# Shaping a minibinder for L-2,4-diaminobutyric acid acetyltransferase

The target is L-2,4-diaminobutyric acid acetyltransferase from Methanobacteriales, possibly a single domain of it.

Target sequence: MVIGVMVRNAREEDFLAIAELAHECPPMVTERNSIYHIFTRFFSTTSFIAEDGDEIVGFLLGFISQDNPSEAYIHLLCVSPSLRGTGIAGRLLERFAGTVKGMGAREIYLITKPSNDRAIRFYLKNGFKPVEKGKTVEYGPVMAVADYNGPGEDMVVFRKSIPGGKTF

Starting 86-residue minibinder: SPGLTPAEQLEILYPQAEVAHEELAKRKQQVEDLLLYGMDGSEESDQKLKQANDALADANRAVQRVEFAINQVKKADADDDEAANQ

Co-folded model of the target and the binder:
């Protein structure tokens, strides 16, 4: 347990600190500042921050699909390299999963690069499974969806079911 | 390669990654130039765009494969419960 690290919902004013921390999580993509701002302003209910004192040391940016409210999506998950392996990413995921379950989600989706071995191990360990839809490309033990983000930009698409998710 | 240390493997792979990234940049530029200056509505320009996109896909996948190989070499030292991305 990392003493003094607290998980809370993101707030709009967090977006620049999130943008700064995101640079420490390759091969995770970084975004234009406006994207971080969108999540902290319009998706704050489903987006989370890990703080150690006044320092942001991790974040999860996610939402529930408007078109399919039973589906939740994780856009980015990042923990400071200095605190990796201490359970913070798991705490962020648990808060997200609990929140979206309470909002009626039954599934969580995300994508990651096939080369992001760290993320792939994390999500497999947390009960996510690769989705095999359409043409696939093998990258070691996992199947990526071919051309998911554009020509030759194959991505591993992960899915996890949430037991007992509410349906309205 | 059998018999190489991780450091020796990376000495081989990093130059390959550099070449792959250079090719990707070239193919991205070729598609961009075609879209900006080369499309005239003809079947011929449509076929050139298809060929350029196919080359771009090959270049993207080459980068992904060499990055995967590099991370496999580094995996022996990797440990953890870490960050996701797109």
């Amino acid at each position: 347990m990392v003493i003094g690290v607290m998980v809370r919902n993101a707030r709009e004013e967090d977006f620049l600190a999130i943008a700064e921390l995101a640079h420490e999580c390759p091969p995770m993509v970084t975004e234009r500042n406006s994207i971080y701002h969108i999540f902290t302003r319009f998706f704050s209910t489903t987006s989370f921050i890990a703080e150690d004192g006044d320092e942001i040391v991790g974040f999860l940016l996610g939402f529930i699909s408007q078109d399919n409210p039973s589906e939740a999506y994780i856009h980015l998950l990042c923990v400071s390299p200095s605190l990796r392996g201490t359970g913070i990413a798991g705490r962020l995921l648990e808060r997200f999963a609990g929140t979206v379950k309470g909002m009626g989600a039954r599934e969580i989706y995300l994508i990651t690069k096939p080369s992001n071995d760290r993320a792939i191990r994390f999500y497999l360990k947390n009960g996510f499974k690769p989705v095999e839809k359409g043409k696939t490309v093998e990258y070691g033990p996992v199947m990526a969806v071919a051309d998911y983000n554009g020509p030759g930009e194959d991505m591993v698409v992960f899915r996890k079911s949430i037991p007992g998710g509410k349906t309205f | 390669s059998p018999g190489l240390t991780p450091a020796e493997q990376l000495e081989i792979l990093y130059p390959q990654a550099e070449v792959a990234h250079e090719e990707l940049a070239k193919r991205k530029q070729q598609v961009e130039d075609l879209l900006l200056y080369g499309m005239d509505g003809s079947e011929e320009s449509d076929q050139k765009l298809k060929q350029a996109n196919d080359a771009l896909a090959d270049a993207n996948r080459a980068v992904q494969r060499v990055e995967f190989a590099i991370n496999q070499v580094k995996k022996a030292d990797a440990d953890d419960d870490e960050a996701a991305n797109q």

At the site, target loops bearing Pro114 and Pro151, together with Tyr139, meet the binder's second helix. The binder's tail reaches the target strands around His75 and Ile111. All structures and binding changes here are predicted, not measured.

## 1. Q64F/E82D

Binder Gln64, on the helix, touches target Pro114 and Tyr139 and hydrogen-bonds to the Gly152 and Asp154 backbones. In the tail, Glu82 pairs with target Arg84. What does Q64F/E82D do?

Prediction: The pair is expected to enhance affinity, and this becomes the current lead. The binder shifts, Phe64 lies against target Pro114, Tyr139 and Glu153 through Met155, and Asp82 has no lasting partner. Broader packing may help, but neither mutation is tested alone.

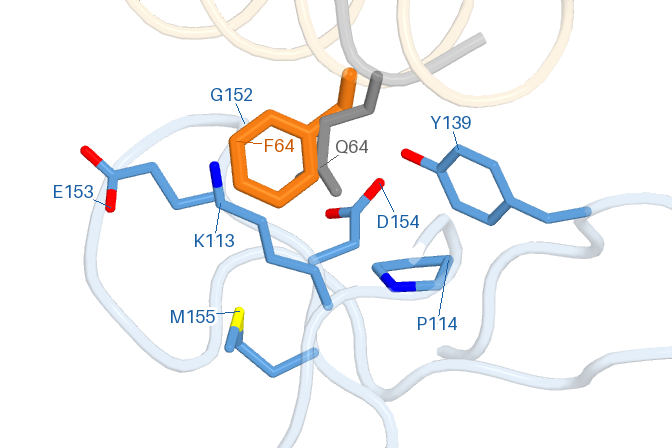
Q64F, with the old side chain gray, the new one orange, and target residues including Pro114 and Tyr139 blue. The close-ups each come from a single predicted structure, whose polar contacts are dashed; the text follows the consensus of the predictions, so the two can differ.

## 2. N60L

On the helix, Asn60 hydrogen-bonds to the backbone of target Pro151. How does the similarly sized leucine compare?

Prediction: Predicted affinity falls sharply. No reliable pose emerges, but leucine's side chain cannot make that bond, a plausible cause.

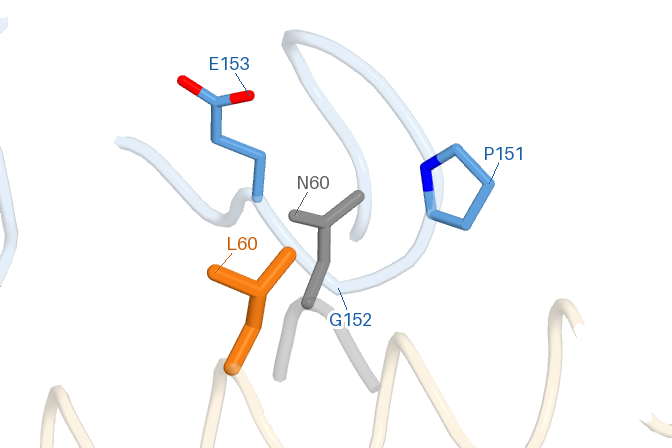
N60L beside target Pro151, Gly152 and Glu153.

## 3. K75Q

Farther along the helix, Lys75 forms a salt bridge with target Asp117 but sits near the positive Arg121. What happens with uncharged glutamine?

Prediction: K75Q is predicted to impair binding. Gln75 only grazes both residues, and binder Glu67 loses its bridge to target Lys113. The lost attraction probably outweighs any relief from repulsion.

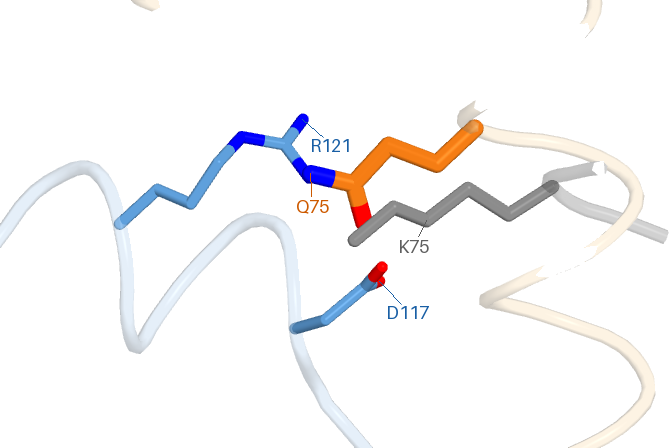
K75Q beside target Asp117 and Arg121.

## 4. A57F/F68L

Helix residue Ala57 rests on target Pro151, while binder Phe68 covers target Pro114, Ser115, Tyr139 and Gly140. What if the first grows and the second shrinks?

Prediction: This design is predicted to bind far worse. It has no dependable placement. Crowding at Pro151 is possible, though either mutation could be responsible.

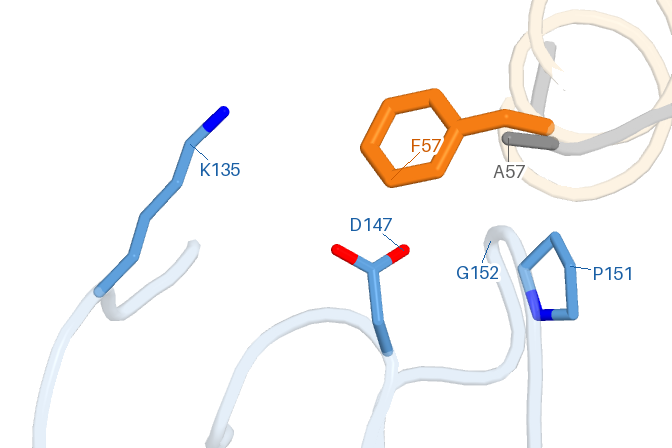
A57F laid onto the earlier pose, near target Asp147 and Pro151.

## 5. E67S

In the current lead, the helix's Glu67 pairs with target Lys113. What follows from a small, neutral serine?

Prediction: E67S is expected to reduce affinity greatly. Losing the charge pair is a likely reason, although the resulting structure is too uncertain to confirm it.

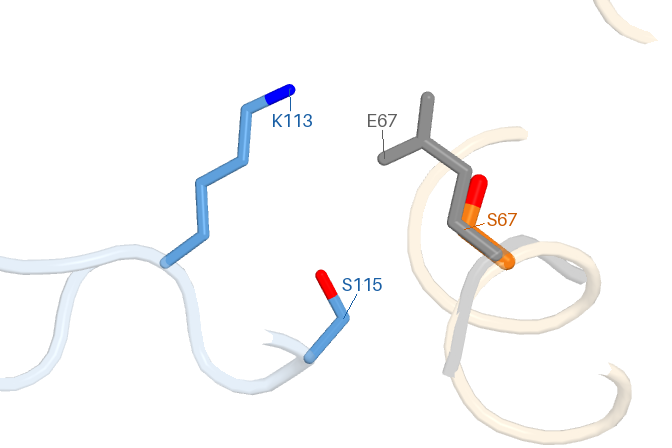
E67S overlaid on the earlier pose, near target Lys113 and Ser115.

## 6. F68D

Binder Phe68 lies across the target's Pro114 and Tyr139 patch. How does a carboxylate fare there?

Prediction: F68D is predicted to be strongly deleterious. Asp68 sits near target Asp117, and binder Phe64 loses some packing. Charge repulsion probably compounds the loss of nonpolar surface.

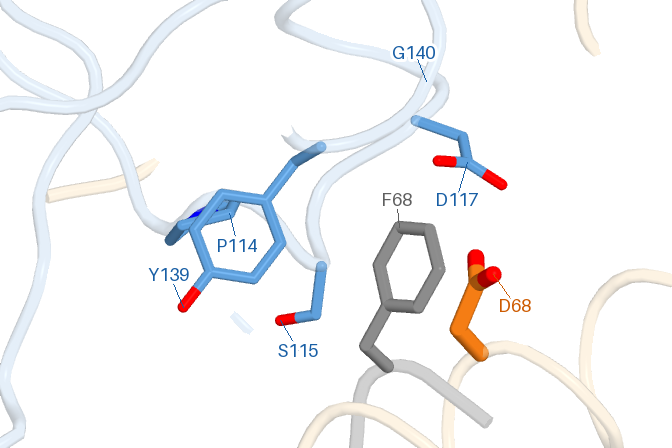
F68D among target Pro114, Asp117 and Tyr139.

## 7. F68L

Suppose the same ring, against target Pro114 and Tyr139, becomes leucine while binder Ala57 stays. Which way does binding move?

Prediction: Predicted affinity rises, and F68L is carried forward. Leu68 touches target Ser115 and Asp117, while binder Glu67 trades its salt bridge for a hydrogen bond to Ser115. A smaller nonpolar group may fit more easily. This also points to A57F as the liability in design 4.

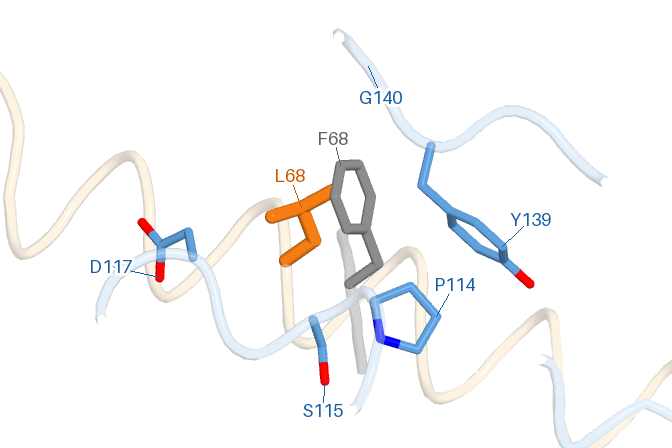
F68L among target Ser115, Asp117 and Tyr139.

## 8. R61K/N85K

The helix's Arg61 bridges target Asp147 and Asp154, and the tail's Asn85 bonds backbone to backbone with target Leu77. What if both become lysine?

Prediction: Together they are predicted to impair binding severely. No trustworthy pose results. Lysine may span two carboxylates less well than arginine, but the mutations' effects cannot be separated.

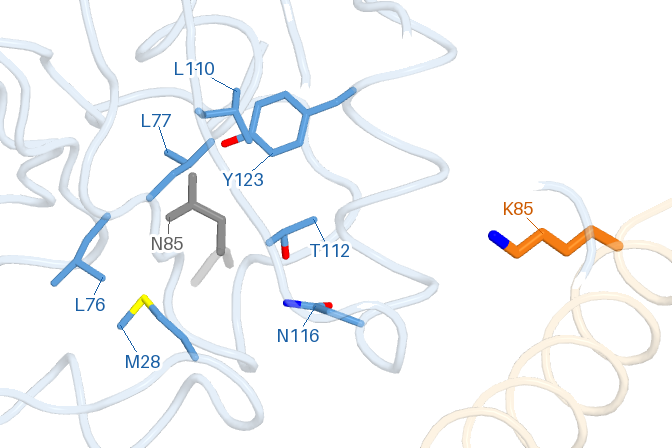
N85K placed on the earlier pose, near target Leu77 and Tyr123.

## 9. K75N

In the current lead, binder Lys75 now only brushes target Arg121. What does asparagine do here?

Prediction: K75N is predicted to improve binding and joins the current lead. Asn75 hydrogen-bonds to target Asp117, touches Arg118 and bonds through its backbone to Arg121. The shorter amide may be better positioned than glutamine's, though design 3 has a different background.

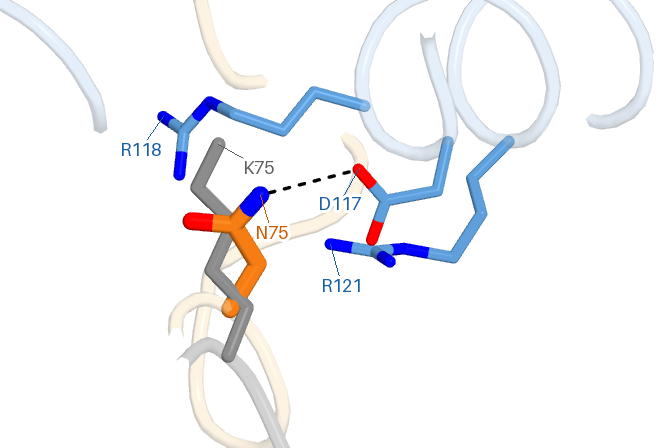
K75N with target Asp117, Arg118 and Arg121.

## 10. F64L

Binder Phe64 contacts target Lys113, Pro114, Tyr139, Glu153 and Asp154. What comes of exchanging its ring for leucine?

Prediction: The mutation is predicted to be neutral, and Phe64 stays. Leu64 keeps only Pro114 and Tyr139, which may be the contacts that matter most here.

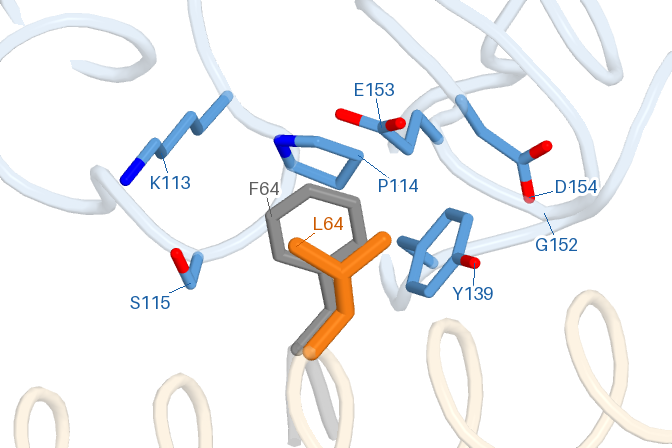
F64L near target Pro114, Tyr139 and Asp154.

## 11. F64W

And if Phe64, against those same target residues, grows into tryptophan?

Prediction: F64W is predicted to bind worse. Trp64 retains target Lys113, Pro114 and Tyr139 but loses Glu153 and Asp154. Leucine loses those too without penalty, so bulk seems the likelier cause.

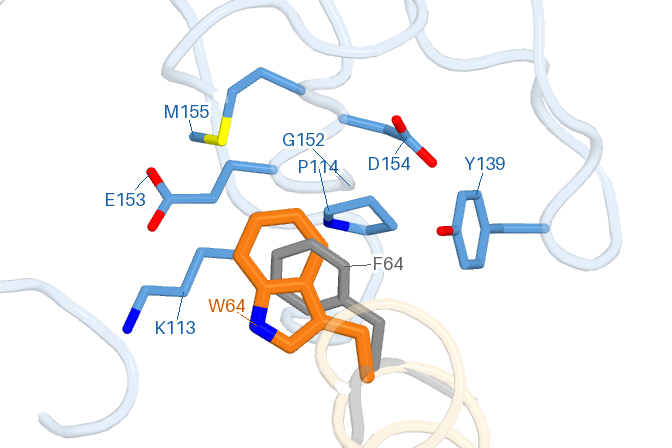
F64W near target Lys113, Pro114 and Tyr139.

## 12. D82E/Q86M

In the tail, Asp82 now touches target Arg84 and Gly85 and pairs with Arg118. Binder Gln86 hydrogen-bonds to the backbones of target Ile74, His75 and Ile111. Where does D82E/Q86M leave binding?

Prediction: Predicted affinity is about unchanged, and the current lead stands. Glu82 lacks the salt bridge, and Met86 touches only His75. The contacts do not explain why these losses cost so little.

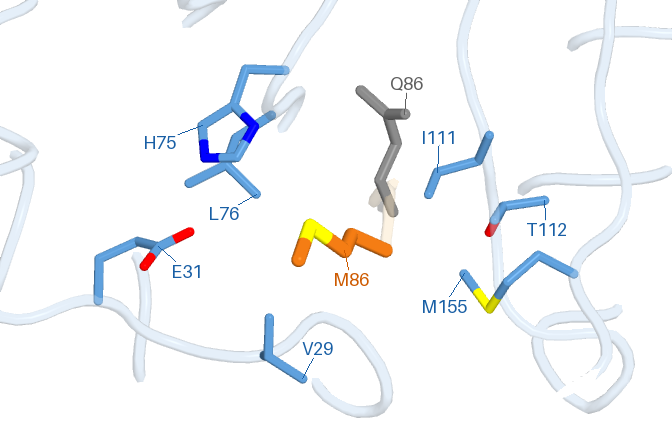
Q86M near target His75 and Ile111.

## 13. N85G

Binder Asn85 now hydrogen-bonds with target Cys25 and Asn116. What happens without its side chain?

Prediction: N85G is expected to leave affinity much the same and is not kept. Gly85 merely skims target Met28, suggesting that the asparagine contributes little.

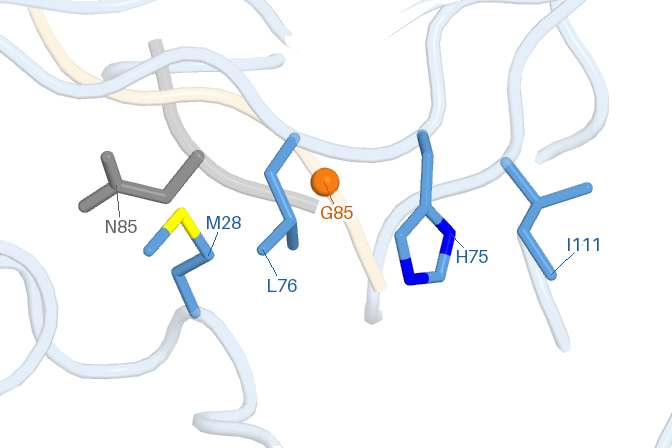
N85G near target Met28 and His75, with the old binder laid onto the new pose.

## 14. F64W/N85S

Binder Phe64 rests against target Pro114 and Tyr139, and binder Asn85 against target Cys25. How do tryptophan and serine fare together?

Prediction: The combination is predicted to be deleterious. Ser85 makes a backbone bond with target Leu77 and touches Tyr123, while Trp64 packs as in design 11. That design makes tryptophan the likely cause.

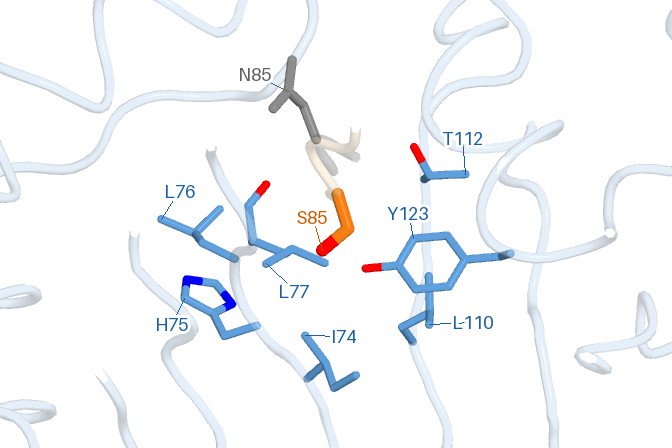
N85S near target Leu77 and Tyr123.

## 15. F64D/A78G

Binder Phe64 has acidic neighbours in target Glu153 and Asp154, while the tail's Ala78 scarcely reaches target Arg118 and Arg121. What does F64D/A78G bring?

Prediction: The design is predicted to bind about as well, and neither mutation is kept. Asp64 still touches target Pro114 and Tyr139, and Gly78 grazes target Arg121. The contacts leave this tolerance of charge unexplained, and compensation by A78G remains possible.

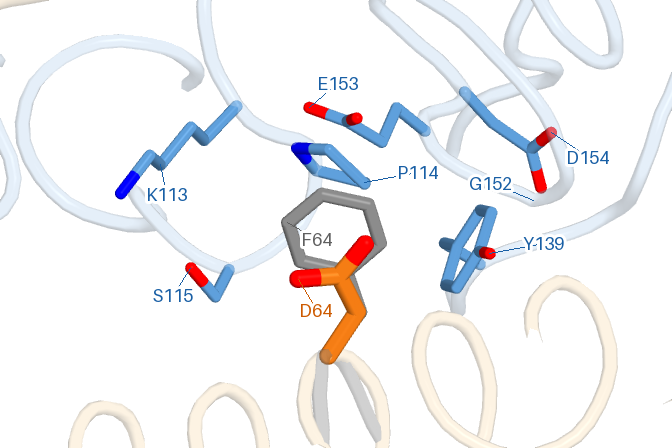
F64D near target Pro114, Tyr139 and Asp154.

## What the target wants

The best design carries Q64F/F68L/K75N/E82D and is predicted to bind far better than the start.

Its sequence: SPGLTPAEQLEILYPQAEVAHEELAKRKQQVEDLLLYGMDGSEESDQKLKQANDALADANRAVFRVELAINQVKNADADDDDAANQ

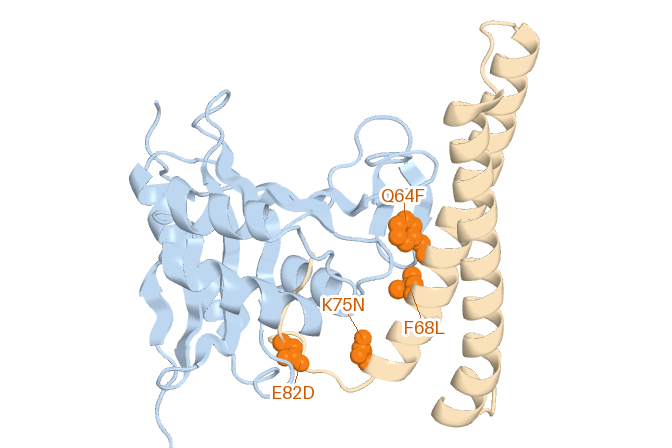
The final complex, with the target pale blue, the binder pale orange and side chains that differ from the start as orange spheres.

The predictions favor an interface carried by the binder's second helix. They prefer a small Ala57 and a hydrogen-bonding Asn60 at target Pro151, a nonpolar Leu68 beside target Ser115, and a short amide, Asn75, at target Asp117. Binder Arg61 seems worth keeping opposite target Asp147 and Asp154, though the evidence is a double mutation. Binder Glu67 is favored over serine, even though its salt bridge does not persist.

Binder position 64 accepts phenylalanine or leucine against target Pro114 and Tyr139. The tail's aspartates meet target Arg118, Arg121 and Lys125, yet the tail tolerates several mutations. On the helix, the predictions argue against tryptophan at 64, aspartate at 68, leucine at 60, glutamine at 75 and, probably, bulk at 57.